# A nanobody against a Methylobacter methyl-accepting transducer domain-containing protein

The starting design was a nanobody that lay across a largely helical face of this Methylobacter protein, with CDR3 making most of the contacts.

Target sequence: MNELKAIAAINEEIKSIVYAAENISLTATNAMLVARQAGINAVGFSVVARELRMFSEKMAAAMQELAKLIYRQVVVTASKRHRARSVVLLARTGACGELAQARIAPAYVRSQADVDEMERLIAGMLRELQITMRRTAKQCATGLVIARSAGIEAAHGGAMTPVLRQIAQGVEDVVGNIAERVRKLESRLTEAGL

Starting nanobody sequence: QVQLQESGGGLVQAGGSLRLSCAASGNISGIVLSGWYRQAPGKEREFVASIDSDGSTEYADSVKGRFTISRDNAKNTVYLQMNSLKPEDTAVYYCAVVRIDRGRGIMANMYWGQGTQVTVSS

Co-folded model of the target and the binder:
């Protein structure tokens, strides 16, 4: 019950991060269109805008990878739990007598081997999850640098500086929010044993 | 949408003055920048002056000290006072505004008036 709530909360956080990242991409594209309409040479801001679009794509891809890994983890963990219960039931049957033990021995050995394989899979998936989360945190740190660069480049927007500063501030706020949500997601995964 | 209407252009002798007006109507909430551009025959449109929502102004180097931009918020009107006019100030003057929409992302839209002719004779 609480485990289902924890997974649902994690999935909702992932969706929120993807949505915010997509909004950054739209904002960056719009900023370049407005600068061009105003006849402003915004070469430095255009470089930052491209970096923001790349950040958006990397964040969305990282979130999709995390969602996939979490789904696999949940499925394999549930399968292991079910198979481990079968091992317990087979052990109880074997305790009934020597004839029963002989009849169930192949099933017991096979079921225990399945549990051992699932434990190896779970350990490997945890390592993949940790690697993906560390990479995502580094991407957020890079995104914060890019967002602050947008504010710096907005100052070179001439007459459009007030507009570019508002856009840059909005981007910085969204990237900061993504970074905070990624920290929350990392904490939630740790608490859930993921 | 934002509609802009310029007025106040005309013919003036060098050294003279004109005051341009730009009245904004429609969806004017969210305007963060108002300004003036000009385009002389055979030339690209160029920036003249701007005023932001905080009242901060910016001017092209060619007009500093001669032109003054101001705003009357009660009338939703932006003014360009042009003094000490020179023949090289001859152009069609366009009012422009930028409006920010904070729906999906932060989106800026630029709106233009139809232009008003300013001619400065020697």
């Amino acid at each position: 019950m609480n485990e289902l709530k924890a997974i649902a909360a994690i999935n909702e956080e992932i969706k929120s991060i993807v949505y915010a990242a997509e909004n950054i991409s739209l904002t960056a594209t719009n900023a370049m269109l407005v600068a061009r309409q105003a006849g402003i040479n915004a070469v430095g801001f255009s470089v930052v805008a491209r970096e923001l679009r790349m950040f958006s794509e990397k964040m969305a891809a990282a979130m999709q990878e995390l969602a996939k890994l979490i789904y696999r983890q949940v499925v394999v963990t549930a399968s292991k739990r079910h198979r481990a219960r079968s091992v317990v039931l087979l052990a109880r049957t074997g305790a009934c007598g020597e004839l029963a033990q002989a009849r169930i021995a192949p099933a017991y050995v096979r079921s225990q081997a399945d549990v051992d394989e699932m434990e190896r899979l779970i350990a490997g998936m945890l390592r993949e999850l940790q690697i993906t989360m560390r990479r995502t945190a580094k991407q957020c740190a890079t995104g914060l640098v890019i967002a602050r660069s947008a504010g710096i480049e907005a100052a070179h927007g001439g007459a459009m500086t007030p507009v570019l500063r508002q856009i840059a501030q909005g981007v910085e706020d969204v990237v900061g929010n993504i970074a905070e949500r990624v920290r929350k997601l990392e904490s939630r995964l740790t608490e859930a044993g993921l | 949408q934002v509609q802009l209407q310029e007025s106040g252009g005309g013919l003036v002798q060098a050294g003279g003055s004109l005051r341009l007006s730009c009245a904004a109507s429609g969806n004017i909430s969210g305007i963060v920048l108002s300004g003036w551009y000009r385009q002389a025959p055979g030339k690209e449109r160029e920036f003249v002056a701007s005023i932001d929502s905080d009242g901060s102004t910016e001017y092209a180097d060619s007009v500093k000290g001669r032109f003054t931009i101001s705003r009357d918020n009660a009338k939703n009107t932006v003014y360009l006072q042009m003094n000490s006019l020179k023949p090289e100030d001859t152009a069609v003057y366009y009012c422009a505004v930028v409006r920010i929409d904070r729906g999906r992302g932060i989106m800026a839209n630029m709106y233009w008036g139809q232009g008003t002719q300013v001619t400065v004779s020697s």

Numbering is sequential along each chain, not by an antibody scheme. In CDR3, Arg104 formed a salt bridge with target Glu22, the backbones of Ile106 and Ala108 hydrogen-bonded to target Thr27 and Asn30, and Met110 reached target Gln37 and Ala38. Nanobody Leu33, Phe47, Asp52 and Val98 covered the target stretch from Ala159 to Val163.

All structures and outcomes here came from computation, not from experiment. Each mutant carried nanobody replacements and was compared with the template, the highest-ranking design up to that point.

## p.Asp52Glu, p.Ile106Phe and p.Met107Leu

This mutant ranked far lower than the template. It could not be placed reliably on the target. CDR2 Asp52 had touched target Pro162, while in CDR3 Met107 had met target Asn30, and Ile106 target Ile167 and Gly170. A phenyl ring may have crowded that helix surface, but its effect was not isolated.

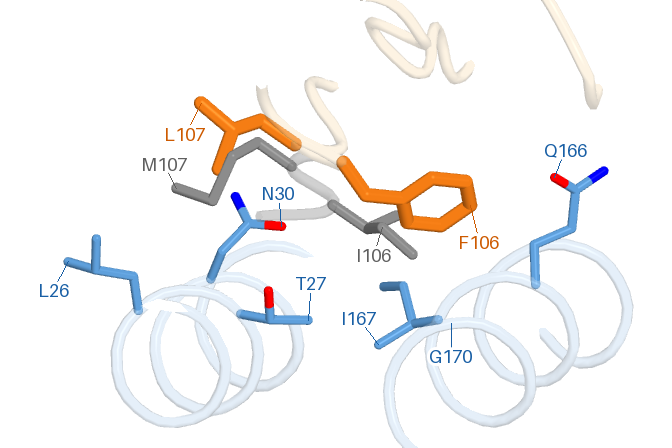
p.Ile106Phe and p.Met107Leu, laid onto the template's pose near target Thr27, Asn30, Ile167 and Gly170, with old side chains gray, new ones orange and target residues blue. In every panel, a dashed line is a polar contact in that particular model; only those that persist from model to model count as bonds in the text.

## p.Leu33Val

Shortening this CDR1 side chain gave a much poorer predicted binder. Leu33 had rested against target Val163, and the mutant had no dependable pose. Valine kept the hydrophobic character with less reach, but why this template tolerated it so badly was unclear.

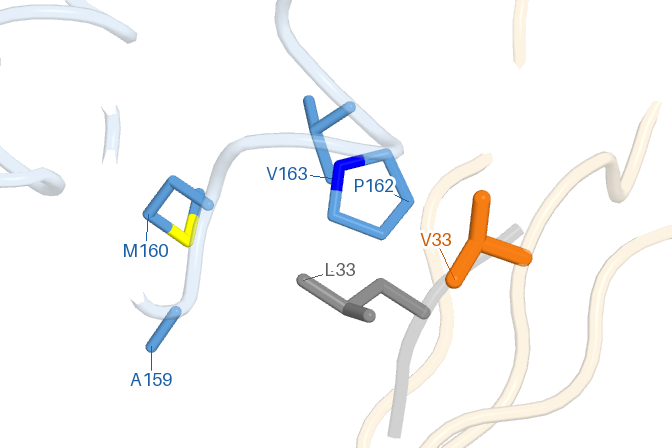
p.Leu33Val beside target Met160, Pro162 and Val163.

## p.Ile106Leu, p.Ala108Gly and p.Asn109Arg

These CDR3 replacements were predicted to destabilize the complex greatly. No trustworthy arrangement emerged. Ile106 and Ala108 had supplied backbone hydrogen bonds, whereas Asn109 had only grazed target Val34. Glycine removed a methyl group facing Val34 and may also have loosened the loop.

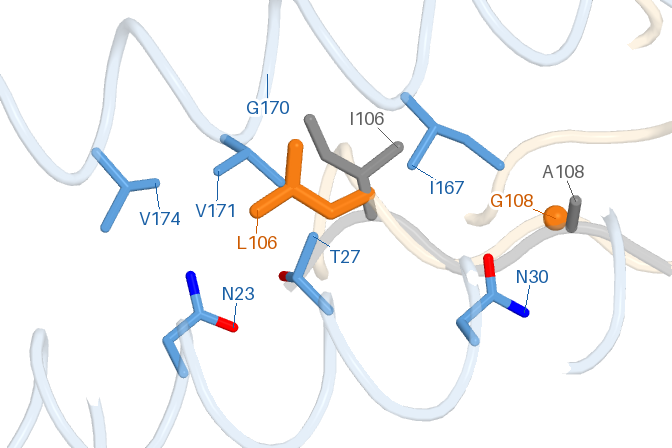
p.Ile106Leu and p.Ala108Gly near target Thr27, Asn30, Ile167 and Gly170.

## p.Asp52Asn and p.Met110Phe

The pair made a better predicted binder and became the template. Asn52 kept the contact with target Pro162 while shedding a charge. Phe110 retained target Gln37 and Ala38 and added Val34 and Met160, and nanobody Arg104 settled against target Asn23. The ring plausibly bridged two hydrophobic patches, although either replacement could have supplied the gain.

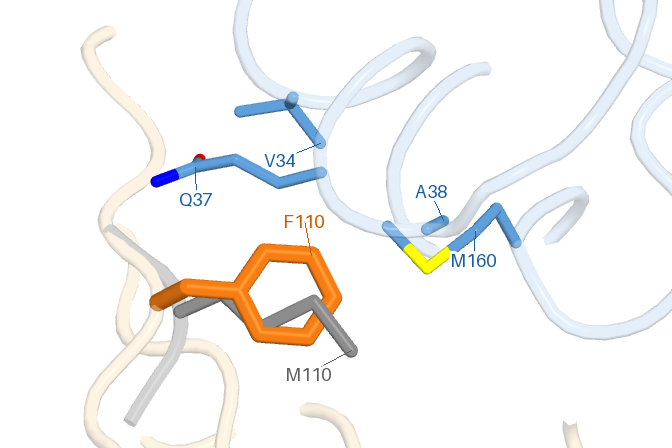
p.Met110Phe among target Val34, Gln37, Ala38 and Met160.

## p.Leu33Asn, p.Val98Ile and p.Gly105Leu

Together these ranked far lower. The binding mode became uncertain. Leu33 and Val98 had both been touching target Met160 and Val163, a nonpolar patch probably ill suited to an amide or to extra bulk at position 98. Gly105 had only skimmed target Asn23 and Thr27.

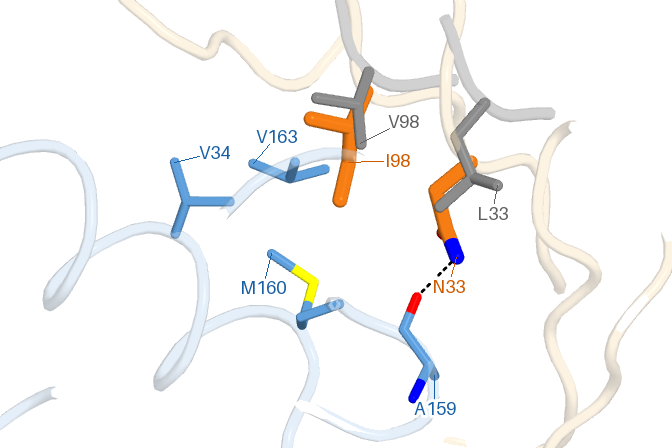
p.Val98Ile and p.Leu33Asn near target Val34, Met160 and Val163.

## p.Leu33Met and p.Ala108Gly

A much poorer predicted binder resulted. Its position on the target was unresolved. Methionine offered target Met160 and Val163 a more flexible partner, and glycine again removed the methyl group beside target Val34. Both mutants with Gly108 fared badly, but neither tested it alone.

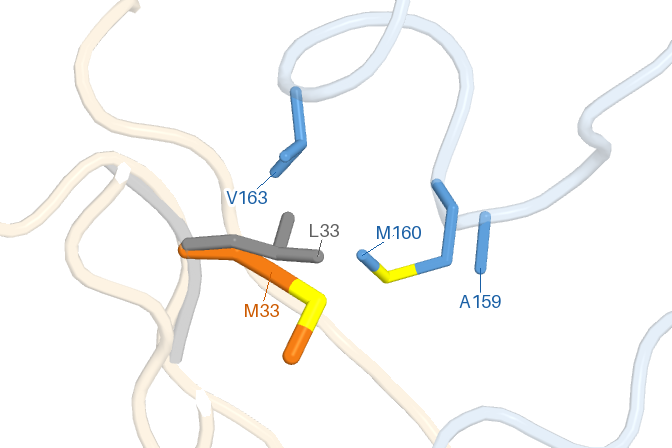
p.Leu33Met, laid onto the template's pose beside target Ala159, Met160 and Val163.

## p.Glu58Met, p.Arg104Lys and p.Gly105Asn

This mutant ranked about level with the template, which was retained. CDR2 Met58 added target Gly158 to an existing Ala159 contact, and Asn105 leaned on target Asn23. Lys104 kept target Tyr19 and hydrogen-bonded to Asn23 through backbone, but lost Leu26 and the Glu22 salt bridge. Either gains offset losses or the bridge contributed little.

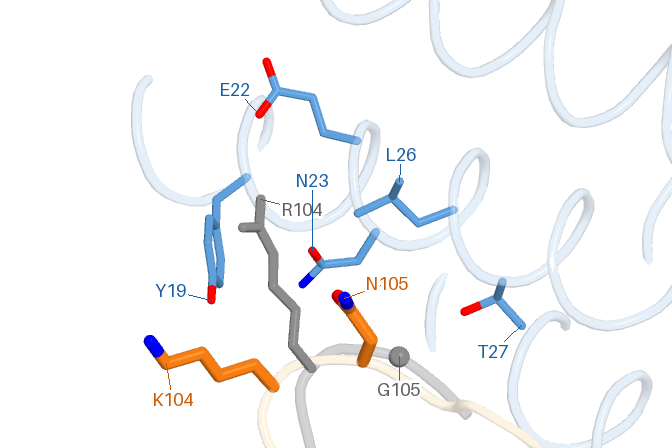
p.Arg104Lys and p.Gly105Asn near target Tyr19, Glu22, Asn23 and Leu26.

## p.Ser50Val and p.Val98Leu

The two replacements were predicted to destabilize the complex severely. CDR2 Val50 made fuller contact with target Ala159, and Leu98 reached target Val34 as well as Met160 and Val163. Other hydrophobic contacts appeared, but nanobody Arg102 lost its hydrogen bond to target Gln166. The added bulk may have shifted the fit.

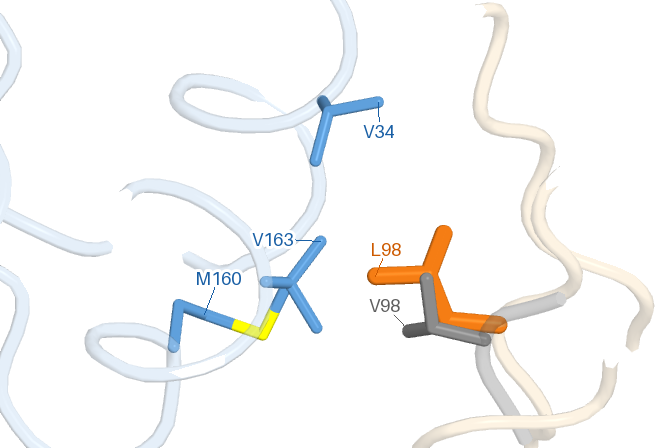
p.Val98Leu among target Val34, Met160 and Val163.

## p.Asn52Arg, p.Ile100Ala and p.Ile106Arg

The mutant ranked far below the template. No credible pose was found. Long, charged side chains replaced those facing target Pro162 and the Ile167 and Gly170 surface, while CDR3 Ile100, which had met target Gln166, was trimmed. Any of these could have been responsible.

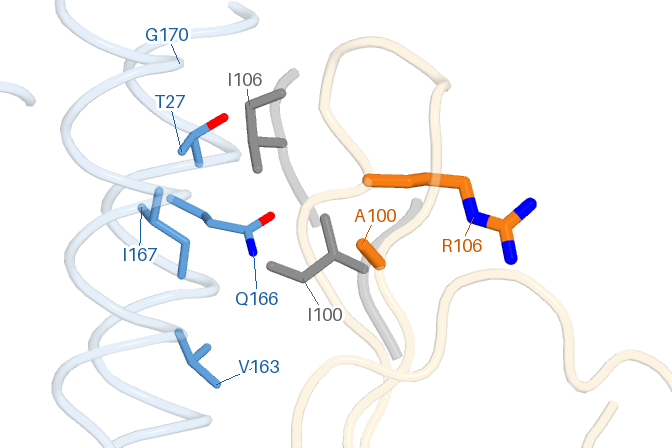
p.Ile106Arg and p.Ile100Ala, laid onto the template's pose near target Gln166, Ile167 and Gly170.

## p.Met107Lys

Lysine here made a poorer predicted binder. Like methionine, it lay against target Asn30, so the contacts did not explain the decline. One possibility was the cost of partly burying a charge.

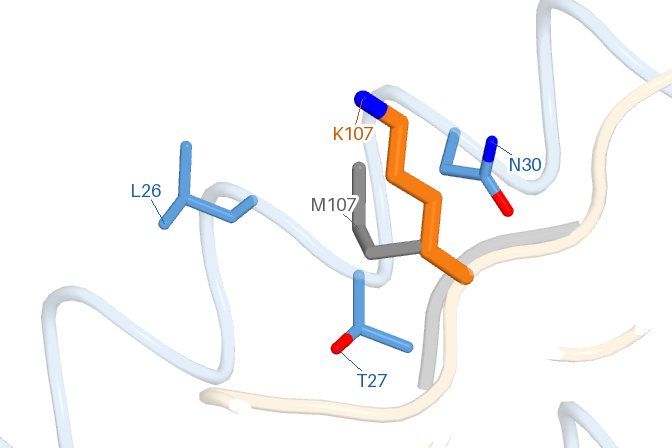
p.Met107Lys beside target Leu26, Thr27 and Asn30.

## p.Ile100Trp

This replacement was predicted to destabilize the complex greatly. Ile100 had fitted against target Gln166, whereas the mutant had no well-defined pose. The indole was probably too large for the space between CDR3 and the helix.

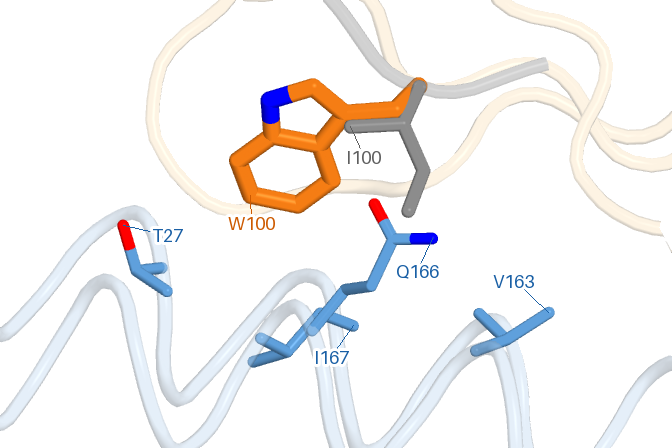
p.Ile100Trp, laid onto the template's pose near target Val163, Gln166 and Ile167.

## p.Leu33Val with Asn52 and Phe110 present

On this background, valine ranked higher and was carried forward. Val33 kept target Met160 and Val163 and added Pro162, while neighboring nanobody Val32 gained Pro162 and Val163. The shorter side chain seemingly let CDR1 sit closer. Because the same replacement had ranked far lower in the starting design, its benefit apparently depended on Asn52, Phe110 or both.

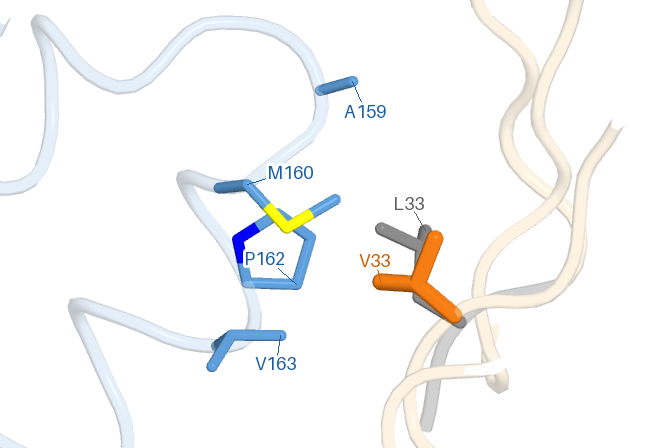
p.Leu33Val near target Ala159, Met160, Pro162 and Val163.

## p.Val98Leu

Alone, this replacement gave a much poorer predicted binder. Leu98 again added target Val34, but nanobody Phe110 lost target Met160, and framework Tyr37 lost target Ala38. One extra methylene seemed enough to displace its neighbors, which could also explain the earlier Leu98 result.

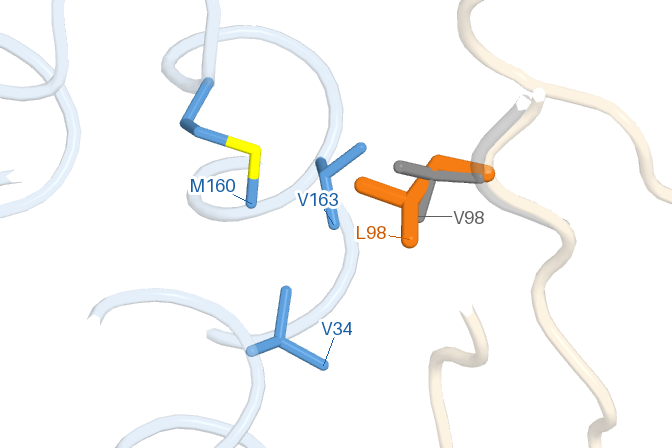
p.Val98Leu beside target Val34, Met160 and Val163.

## p.Met107Leu

The ranking was essentially unchanged, and the template stayed. Leucine touched target Leu26 and Asn30 just as methionine now did. Given the lysine result, the site appeared to prefer an uncharged, hydrophobic side chain without demanding one shape.

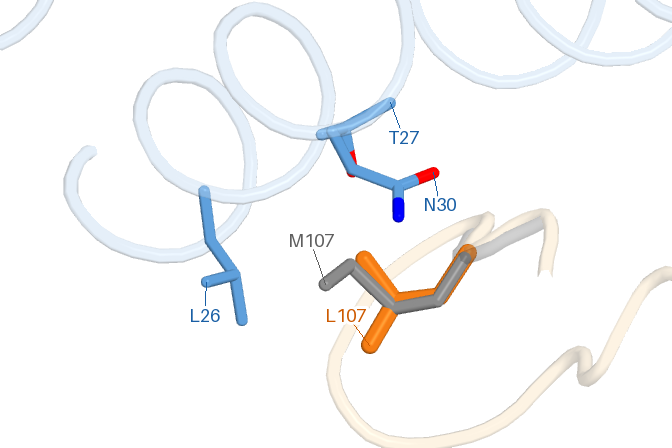
p.Met107Leu beside target Leu26, Thr27 and Asn30.

## p.Asn52Leu and p.Asn109Ser

This pair ranked far lower. Leu52 still met target Pro162, and Ser109 lost only a marginal contact with target Asn30. These small differences did not account for so large a fall.

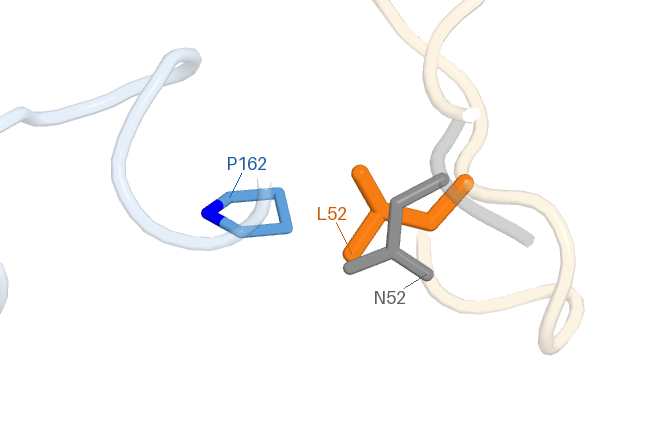
p.Asn52Leu beside target Pro162.

## p.Val33Ala, p.Ser50Ala and p.Gly105Ser

The combination was predicted to destabilize the complex strongly. Ala33 gave up target Met160 and Pro162 and scarcely reached Val163. Nanobody Val32 lost target Pro162 and Val163, and Val98 lost Met160. Ala50 stayed marginal at target Ala159, while Ser105 contacted target Asn23 and Arg104 gained a backbone hydrogen bond there. The thinned hydrophobic cluster was the likeliest cause.

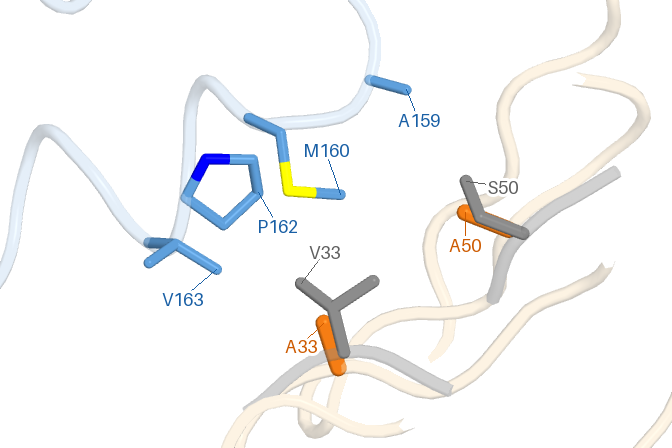
p.Val33Ala and p.Ser50Ala near target Ala159, Met160, Pro162 and Val163.

## p.Val98Ser and p.Phe110Met

These replacements produced a much poorer predicted binder. Small, polar Ser98 only brushed target Met160 and Val163. Met110 kept target Gln37 and Ala38 but not Val34 or Met160, and nanobody Val33 also lost Met160. Uncovering that methionine was probably costly, though the two effects could not be separated.

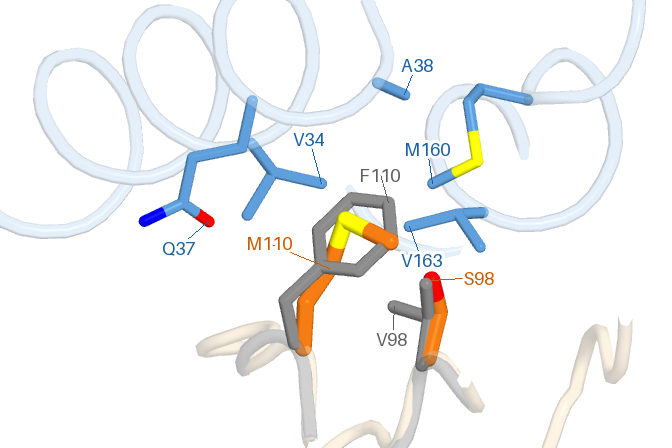
p.Phe110Met and p.Val98Ser near target Val34, Gln37, Ala38, Met160 and Val163.

## p.Gly105Pro, p.Met107Leu and p.Asn109Tyr

This mutant ranked higher and became the template. Pro105 lay against target Asn23 and Leu26, Leu107 kept Asn30 but not Leu26, and Tyr109 just grazed Val34. Nanobody Ala108 regained target Val34, although Arg104 lost Asn23 and Ile106 lost Ile167. Proline may have stiffened the loop while adding nonpolar surface. Leu107 alone had been neutral, pointing toward Pro105, Tyr109 or the combination.

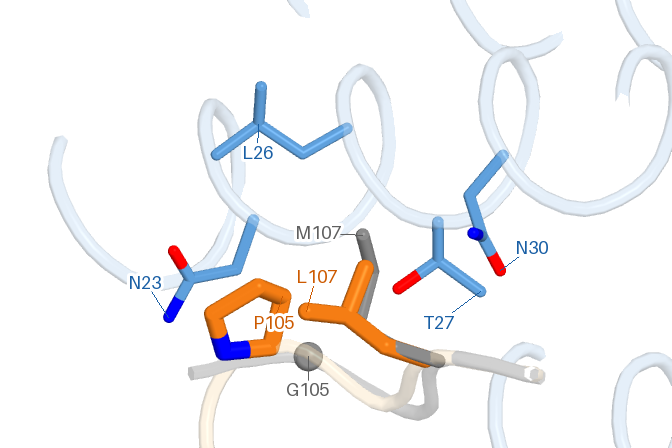
p.Met107Leu and p.Gly105Pro near target Asn23, Leu26, Thr27 and Asn30.

## The resulting design

That mutant was the best overall, with a confidently modelled interface, and was a far better predicted binder than the starting design. It carried p.Leu33Val, p.Asp52Asn, p.Gly105Pro, p.Met107Leu, p.Asn109Tyr and p.Met110Phe.

Final nanobody sequence: QVQLQESGGGLVQAGGSLRLSCAASGNISGIVVSGWYRQAPGKEREFVASINSDGSTEYADSVKGRFTISRDNAKNTVYLQMNSLKPEDTAVYYCAVVRIDRGRPILAYFYWGQGTQVTVSS

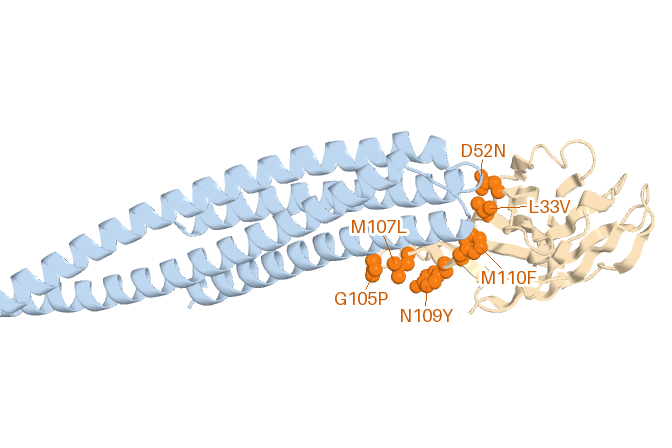
The whole final complex, with the target pale blue, the nanobody pale orange and side chains that differ from the start as orange spheres.

## What the target wants from a binder

The predictions favored closely fitted hydrophobic cover over target Met160, Pro162 and Val163, supplied by nanobody valines 32, 33 and 98. Val33 was preferred only once Asn52 and Phe110 were present. Around this core, nanobody Phe47 met target Ala159, Asn52 met Pro162, and Ile100 met Val163 and Gln166. Aromatic Phe110 and framework Tyr37 covered the region of target Ala38, with Tyr37 hydrogen-bonding to its backbone.

Along the target helix from Asn23 to Val34, the predictions favored a nonpolar CDR3 segment of Pro105, Ile106, leucine or methionine at 107, and Ala108, keeping the backbone hydrogen bonds to target Thr27 and Asn30. The salt bridge to target Glu22 appeared dispensable.

The clearest things to avoid in the nanobody were leucine at 98, tryptophan at 100 and lysine at 107. Mutants that replaced Ile106 or Ala108, or put alanine or a polar residue into the valine cluster, also ranked far lower, though always with other replacements present. Overall, side chains that fitted alongside their neighbors were favored over those that merely reached more of the target.